Engineer: Which surface of ADP-ribosylation factor-like protein 14 does this antibody Fv cover?

The target is: MGSLGSKNPQTKQAQVLLLGLDSAGKSTLLYKLKLAKDITTIPTIGFNVEMIELERNLSLTVWDVGGQEKMRTVWGCYCENTDGLVYVVDSTDKQRLEESQRQFEHILKNEHIKNVPVVLLANKQDMPGALTAEDITRMFKVKKLCSDRNWYVQPCCALTGEGLAQGFRKLTGFVKSHMKSRGDTLAFFKQN

The starting design is: VH: QVQLQQSGAELARPGASVKLSCKASGYTFTSYDISWVKQRTGQGLEWIGENDPKHRLTYHNEKFRGKATLTADKSSSTAYVQLSSLTSEDSAVYFCARFGDFPYNGYWGQGTLVTVSA VL: DVLMTQTPLSLPVSLGDQASISCRSSQSVVSFLLNNLLEWYLQKPGQSPKLLIYKVSKRASGVPDRFSGSGSGTDFTLKISRVEAEDLGVYYCFQTNLLTSTFGGGTKLEIK

Folding the sequences together gives this model.
Amino acid sequence: MGSLGSKNPQTKQAQVLLLGLDSAGKSTLLYKLKLAKDITTIPTIGFNVEMIELERNLSLTVWDVGGQEKMRTVWGCYCENTDGLVYVVDSTDKQRLEESQRQFEHILKNEHIKNVPVVLLANKQDMPGALTAEDITRMFKVKKLCSDRNWYVQPCCALTGEGLAQGFRKLTGFVKSHMKSRGDTLAFFKQN
Amino acid sequence: QVQLQQSGAELARPGASVKLSCKASGYTFTSYDISWVKQRTGQGLEWIGENDPKHRLTYHNEKFRGKATLTADKSSSTAYVQLSSLTSEDSAVYFCARFGDFPYNGYWGQGTLVTVSA
Amino acid sequence: DVLMTQTPLSLPVSLGDQASISCRSSQSVVSFLLNNLLEWYLQKPGQSPKLLIYKVSKRASGVPDRFSGSGSGTDFTLKISRVEAEDLGVYYCFQTNLLTSTFGGGTKLEIK
Repeated sequence: MGSLGSKNPQTKQAQVLLLGLDSAGKSTLLYKLKLAKDITTIPTIGFNVEMIELERNLSLTVWDVGGQEKMRTVWGCYCENTDGLVYVVDSTDKQRLEESQRQFEHILKNEHIKNVPVVLLANKQDMPGALTAEDITRMFKVKKLCSDRNWYVQPCCALTGEGLAQGFRKLTGFVKSHMKSRGDTLAFFKQN
Repeated sequence: QVQLQQSGAELARPGASVKLSCKASGYTFTSYDISWVKQRTGQGLEWIGENDPKHRLTYHNEKFRGKATLTADKSSSTAYVQLSSLTSEDSAVYFCARFGDFPYNGYWGQGTLVTVSA
Repeated sequence: DVLMTQTPLSLPVSLGDQASISCRSSQSVVSFLLNNLLEWYLQKPGQSPKLLIYKVSKRASGVPDRFSGSGSGTDFTLKISRVEAEDLGVYYCFQTNLLTSTFGGGTKLEIK
């Protein structure tokens, strides 16, 4: 995976990996991010790539990789050149939360995810019995596993869109800081 | 319950710097960002920027980059804006605010008047 | 950067009138993120702004149902069905994107 800024060497697109178990709400979230309409998605089994232009010199490319058990074995293949990780959690599915935590911990072991900022989306907060963001933080050991990076646990409801803007605003700030610390963002954030 | 208490009025000379404070209470300070807003007398509101006290990150209005520096002190639950190289254009009321999306909240400090005069 | 244009700049009314205030964003908003982070504030003289509407159309706690917000894309509207004396002041729209936030220029609601 190479740089996307070859036509304009002052522009580099940030790469965001969107992961989570199947039915956690990733496809709904991606749809909400585009809003538009004519974008064809390949839900759950395939890959969805969306370009979100935030400002003249900053774009996010979101890789939505399927969350079914077979697809999790290839999550590592998409980690190279990742600038930010969004991990979606179903806050109501207690039976699968332990499985989701194991997958989260596993992906964080990937060498390409080292120091990569993380936003956990604690989805389905509109449902009765949903675990709080604090509960998810504790259960997923986020303070320990993410001690080397910026992280945030955002309560949200992807179906209604609530919390998504705040979560992605936090992610964007983290990605900018992360790329700046590597020297990559100097080309992104210089004035024209 | 949630409160943002701002420091008192400042009188400064051109070229000086001032540092304004905003003490937060009634919530976990590091869980929310603090924004700063400028309002000149008889004029509208201008968003200066937003500071994340947990991660020490700042989102800037480019108009104020270099003029306003946003920081926070976690141990005292206090956010700061430092205004440098003051001119008469910096005379204004400065508010701190905690904006939110989900769960919703929107809290403002009472404002701090800064007057820059020779 | 997003520019927010409010109209009118001044809105003289009689008590009991309906009032309508417009806010237009300079960016074509195709993302739900911009629509979800549009707010309306009221600032009374000598006071801090107070939130009225968030996420385009949702009333903040304690805000009377005579206030309503609507809109999509680049165009947003605040309506007051029956203006009361406590509604007088300056109204601001406020939009946040993923990197910046922007206030509109304000609309002064005042007695004729």

Analyst: It covers the helix bearing target Arg169 and Lys170, plus neighbouring strands and loops. All structures and outcomes here are computed predictions, not assay measurements. HC and LC mark the binder's heavy and light chains, each numbered sequentially; residues without a chain label are the target's.

HC Asp33 and HC Asp52 form salt bridges with Lys170, and HC Glu50 with Arg169. HC Phe102 rests against Pro155 and Cys156, while LC Leu98 meets Leu54 and Phe168. Each trial builds on the best design so far, the incumbent.

Engineer: The first trial pairs HC Tyr59Asn with LC Ser101Pro. The CDR-H2 tyrosine lies against Arg169 and Gly173 and hydrogen-bonds to the Arg169 backbone; the CDR-L3 serine grazes Arg169. How does the variant fare?

Analyst: It is predicted to fare far worse, with no reliable binding arrangement. Asparagine may be too short to replace the ring, or proline may distort its loop, but the effects cannot be separated.

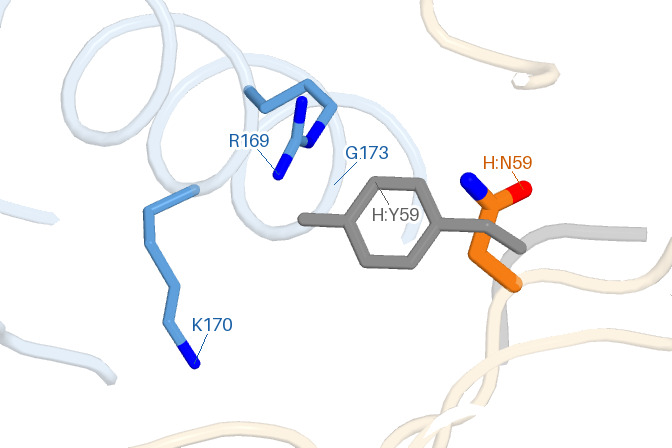
HC Tyr59Asn near Arg169, Lys170 and Gly173, with the old side chain gray, the new one orange and target residues blue. These views use one predicted model apiece and draw its polar contacts as dashes; some don't hold up in repeat predictions, and the text doesn't count them.

Engineer: LC Leu34Gly removes a CDR-L1 side chain that has no lasting target contact. Does it tighten or loosen the modelled complex?

Analyst: It loosens the modelled complex. The glycine skims Ala36, and LC Phe32 leaves Lys32 for Ile52 and Phe168. Glycine's flexibility may unsettle the loop, so even a residue outside the contact surface can matter.

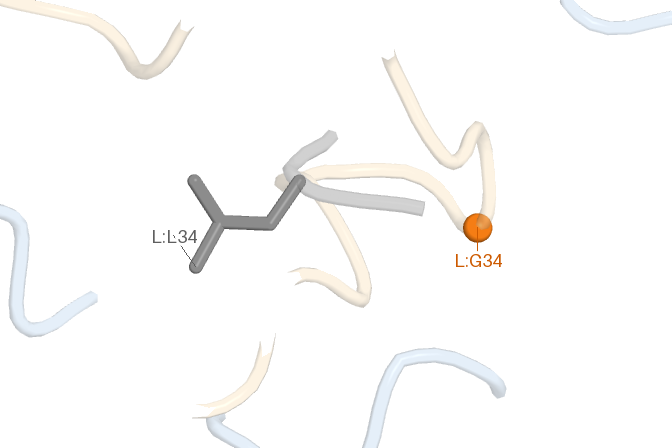
LC Leu34Gly, with the old binder laid onto the new pose and no target residue close enough to draw.

Engineer: LC Ser31, in the same loop, just brushes Leu35. Is LC Ser31Asp likely to make the binder stickier?

Analyst: No, predicted binding is about unchanged, and the incumbent stays. The aspartate brushes Ala36 instead, and LC Leu99 picks up Phe188. The new charge seems to find no partner at this edge.

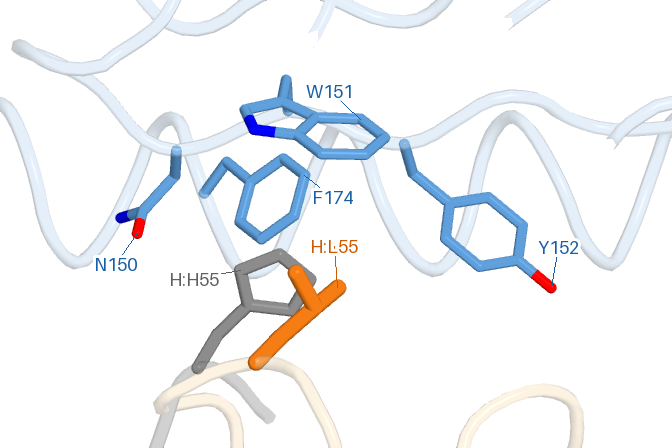
HC His55Leu near Asn150, Trp151, Tyr152 and Phe174.

Engineer: HC His55, in CDR-H2, sits against Asn150 and Phe174 and hydrogen-bonds to the Trp151 backbone. Is HC His55Leu, the trial that comes just before that aspartate substitution, predicted to improve on the incumbent?

Analyst: No, it is a large predicted step backward, and the binder cannot be placed reliably. Leucine offers bulk but no side-chain hydrogen bond, which suggests that the polar link to Trp151 matters.

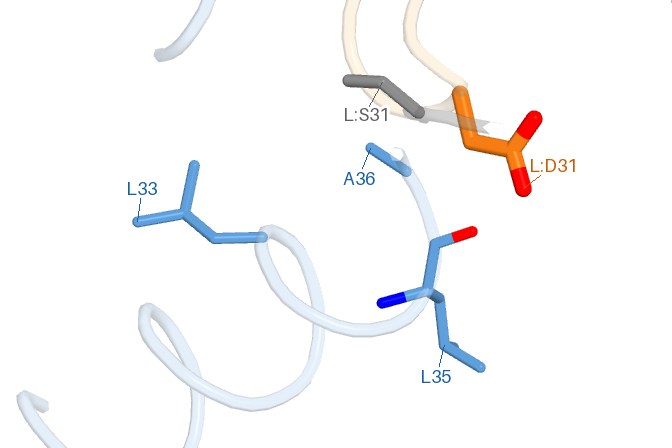
LC Ser31Asp near target Leu33, Leu35 and Ala36.

Engineer: HC Tyr59Arg replaces the tyrosine that touches Arg169 and Gly173, this time alone. How does it compare with the incumbent?

Analyst: It fares about equally in the prediction and is not kept. The binder shifts, and the new arginine lies against Arg169 despite their like charges. Arg169 loses its salt bridge to HC Glu50 and its hydrogen bond to LC Asn97, while HC Asp101 bonds to the Gln166 backbone and HC Leu57 reaches Ser177. Gains may offset losses.

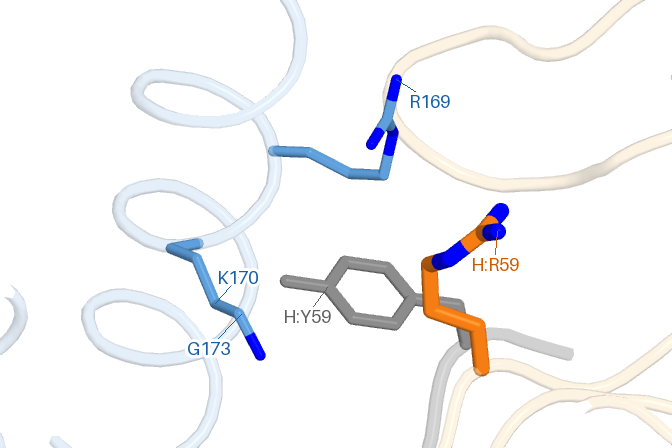
HC Tyr59Arg near Arg169, Lys170 and Gly173.

Engineer: LC Leu99, in CDR-L3, nestles among Glu55, Leu58 and Thr172. Does LC Leu99Phe tighten or loosen the computed complex?

Analyst: The computed complex loosens. Phenylalanine keeps Glu55 and Thr172 but trades Leu58 for Lys176. The larger, flat ring probably fits this patch less well than leucine.

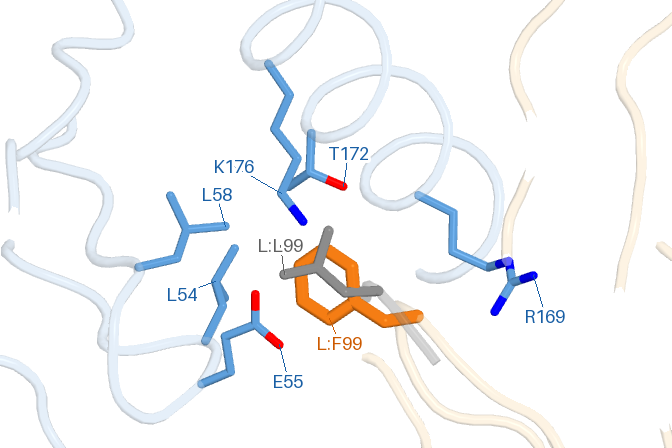
LC Leu99Phe near Glu55, Leu58, Thr172 and Lys176.

Engineer: HC Ser31, in CDR-H1, makes no consistent target contact. Is HC Ser31Trp likely to make the binder stickier?

Analyst: Yes, it is predicted to be stickier, and it becomes the incumbent. The tryptophan leans on Val153, and its backbone hydrogen-bonds to Tyr152. A large ring apparently spans a gap to this strand that serine cannot.

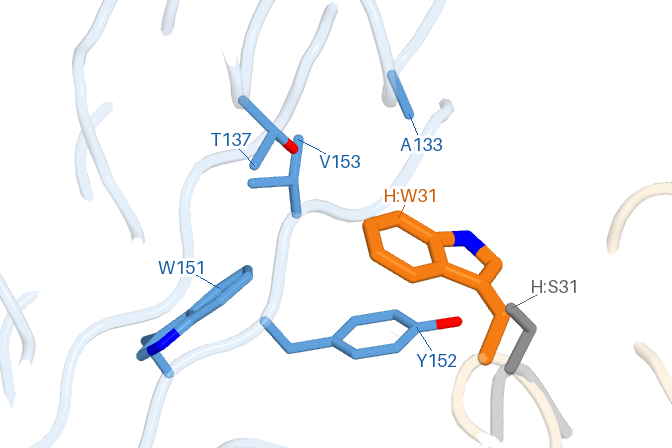
HC Ser31Trp near Ala133, Thr137, Tyr152 and Val153.

Engineer: In this incumbent, LC Leu99 touches Glu55 and Thr172. Is LC Leu99Glu a predicted improvement?

Analyst: No, it is a predicted step backward. Glutamate gives up those contacts and only grazes Arg169. Losing nonpolar packing, and bringing a negative charge near Glu55, could both contribute.

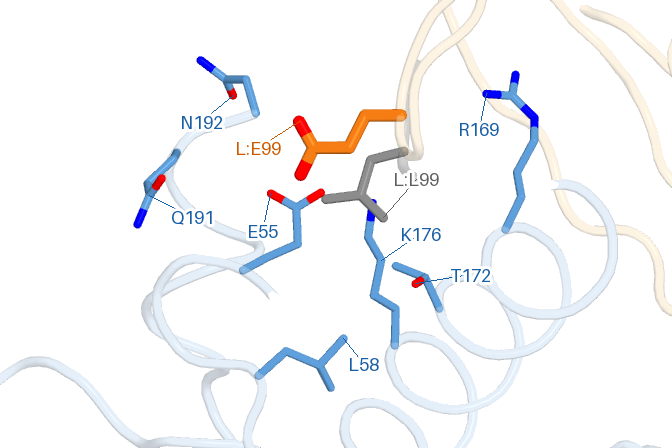
LC Leu99Glu near Glu55, Arg169 and Thr172.

Engineer: HC Lys54Gln changes a CDR-H2 residue lying along Trp151. How does that fare?

Analyst: About equally in the model, so lysine stays. Glutamine holds no steady contact, but HC Trp31 gains Thr137, HC Leu57 gains Gly173 and LC Asn97 settles against Glu55. Either these compensate or the lysine contributes little.

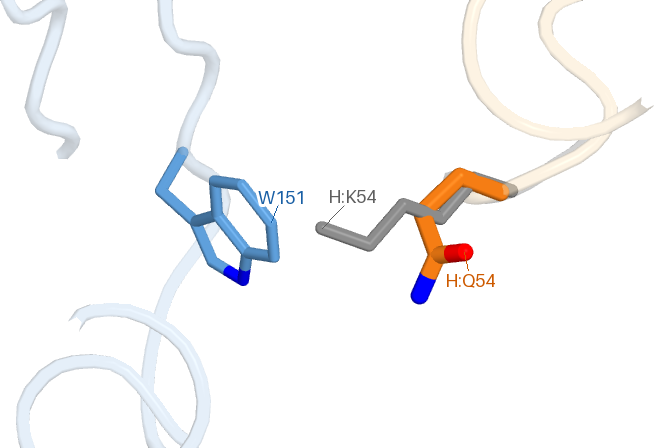
HC Lys54Gln beside Trp151.

Engineer: HC Asp52Gly comes with LC Leu99Ile. The CDR-H2 aspartate pairs with Lys170, and the leucine meets Glu55 and Thr172. Is the modelled complex tighter or looser?

Analyst: It is modelled as looser. Glycine loses the salt bridge, and isoleucine only skims Glu55, Arg169 and Lys176. HC His55 also lets go of Asn150 and Trp151, although HC Lys54 now bonds to the Trp151 backbone. The missing charge or isoleucine's different branching could be responsible; this trial isolates neither.

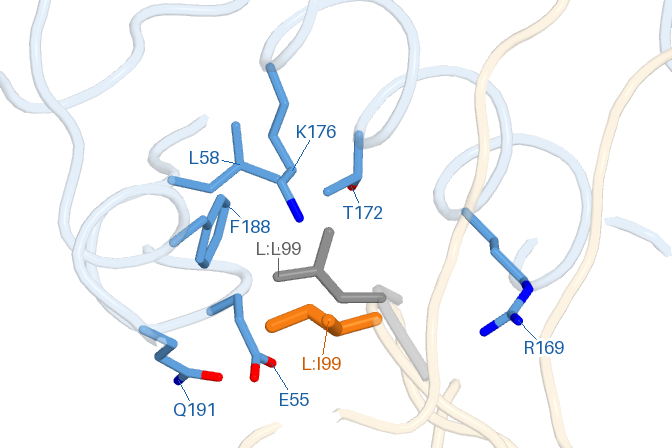
LC Leu99Ile near Glu55, Arg169, Thr172 and Lys176.

Engineer: HC Trp31Ile replaces the residue that contacts Val153 and bonds to Tyr152. Is the binder likely to be stickier?

Analyst: No, it is expected to be less sticky. Isoleucine makes only glancing contact with Tyr152, and new contacts elsewhere, including LC Val29 with Lys37, do not make up the difference. This position seems to need reach or a broad ring as well as hydrophobicity.

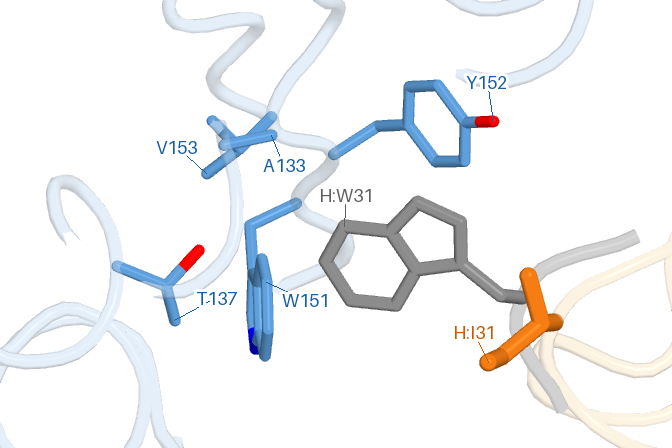
HC Trp31Ile near Thr137, Tyr152 and Val153.

Engineer: HC Tyr104Phe comes with LC Asn97Ser. The CDR-H3 tyrosine grazes Glu162; the CDR-L3 asparagine hydrogen-bonds to Glu55 and, through its backbone, to Arg169. Is an improvement predicted?

Analyst: No, the prediction is roughly equal, and neither substitution is kept. Phenylalanine has no lasting contact, and serine drops the Glu55 bond but retains the one to Arg169. A backbone bond can survive a side-chain swap, which may explain the tolerance.

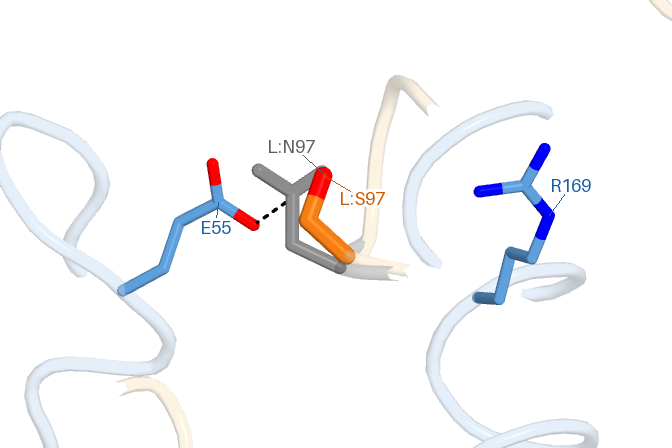
LC Asn97Ser near Glu55 and Arg169.

Engineer: HC Asp101Asn comes with LC Leu33Phe. The CDR-H3 aspartate bonds to the Gly163 backbone and lies against Gln166, bonding to it through its own backbone. The CDR-L1 leucine touches target Leu33, Leu164 and Ala165. How does the pair fare?

Analyst: It is predicted to fare better, and both substitutions enter the incumbent. Asparagine stays against Gln166 and hydrogen-bonds to Gln154. Phenylalanine keeps leucine's partners and adds Phe168. Meanwhile, LC Lys55 exchanges its Glu162 salt bridge for a bond to the Thr160 backbone. Fuller packing of a hydrophobic patch, a better polar match, or both may account for the gain.

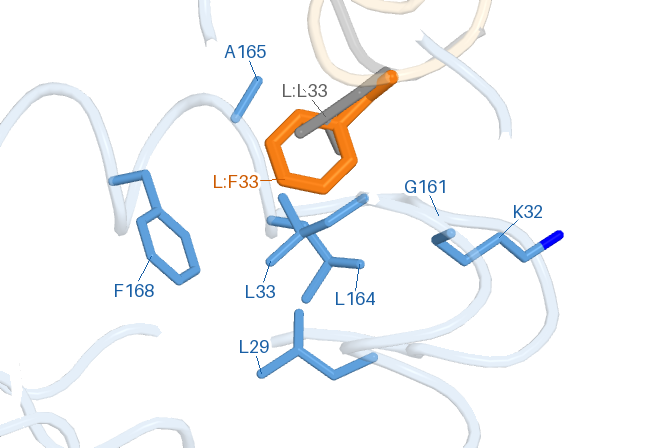
LC Leu33Phe near target Leu33, Leu164, Ala165 and Phe168.

Engineer: HC Asp52Arg changes the aspartate that pairs with Lys170. Does the complex tighten or loosen in the model?

Analyst: The model has it loosening greatly, with no dependable placement of the binder. A long, positive side chain probably crowds and repels Lys170. That fits the earlier glycine-containing variant, which also lacks this acid.

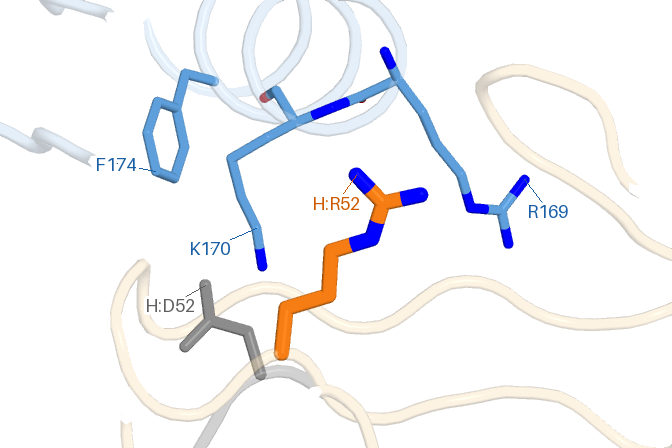
HC Asp52Arg laid onto the earlier design's pose, near Arg169, Lys170 and Phe174.

Engineer: HC His55Asn replaces the histidine that touches Asn150 and Phe174 and bonds to the Trp151 backbone. Is it likely to make the binder stickier?

Analyst: Yes, it is predicted to be stickier and is carried forward. Asparagine preserves those interactions; unlike leucine, its side chain can donate a hydrogen bond. HC Lys54 also bonds to the Trp151 backbone, and HC Trp31 gains Glu134 and Thr137, though LC Asn36 loses its bond to Gly161. The smaller polar residue may let the neighbouring loops settle closer.

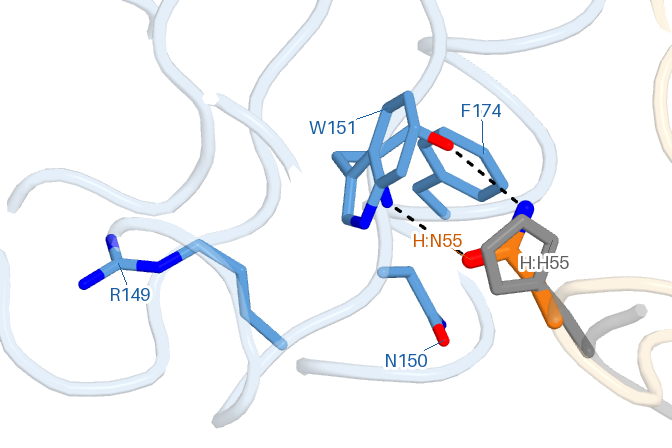
HC His55Asn near Arg149, Asn150, Trp151 and Phe174.

Engineer: Which design is best overall?

Analyst: The one carrying HC Ser31Trp, HC His55Asn, HC Asp101Asn and LC Leu33Phe. It is predicted to bind far better than the start, with a confidently modelled interface.

Its sequence is: VH: QVQLQQSGAELARPGASVKLSCKASGYTFTWYDISWVKQRTGQGLEWIGENDPKNRLTYHNEKFRGKATLTADKSSSTAYVQLSSLTSEDSAVYFCARFGNFPYNGYWGQGTLVTVSA VL: DVLMTQTPLSLPVSLGDQASISCRSSQSVVSFFLNNLLEWYLQKPGQSPKLLIYKVSKRASGVPDRFSGSGSGTDFTLKISRVEAEDLGVYYCFQTNLLTSTFGGGTKLEIK

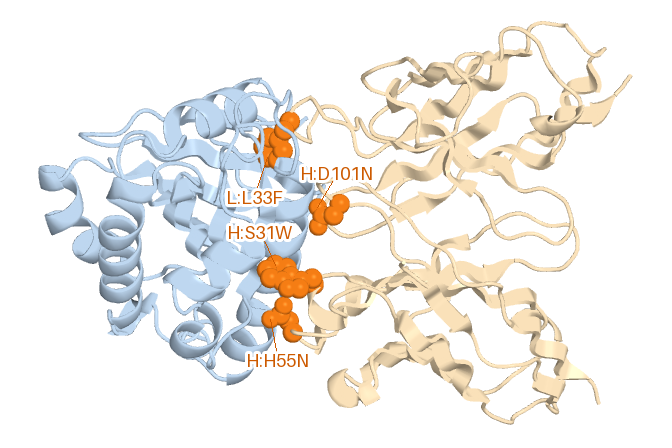
The whole final complex, with the target pale blue, the binder pale orange and side chains that differ from the start as orange spheres.

Engineer: What does this target want from a binder?

Analyst: The predictions favor acids facing its basic helix: HC Asp33 and HC Asp52 at Lys170, and HC Glu50 at Arg169, which the CDR-L3 backbone also holds. Around that centre, they favor a large aromatic at HC 31, a compact hydrogen-bond donor at HC 55 and leucine at LC 99. Phenylalanine at LC 33 and asparagine at HC 101 are favored as a pair. HC Phe102 and LC Leu98 supply further packing, though no trial varies them.

They disfavor positive charge at HC 52, leucine at HC 55, phenylalanine or glutamate at LC 99, glycine at LC 34, and HC Tyr59Asn combined with LC Ser101Pro. The polar swaps at LC 31 and HC 54 make little predicted difference.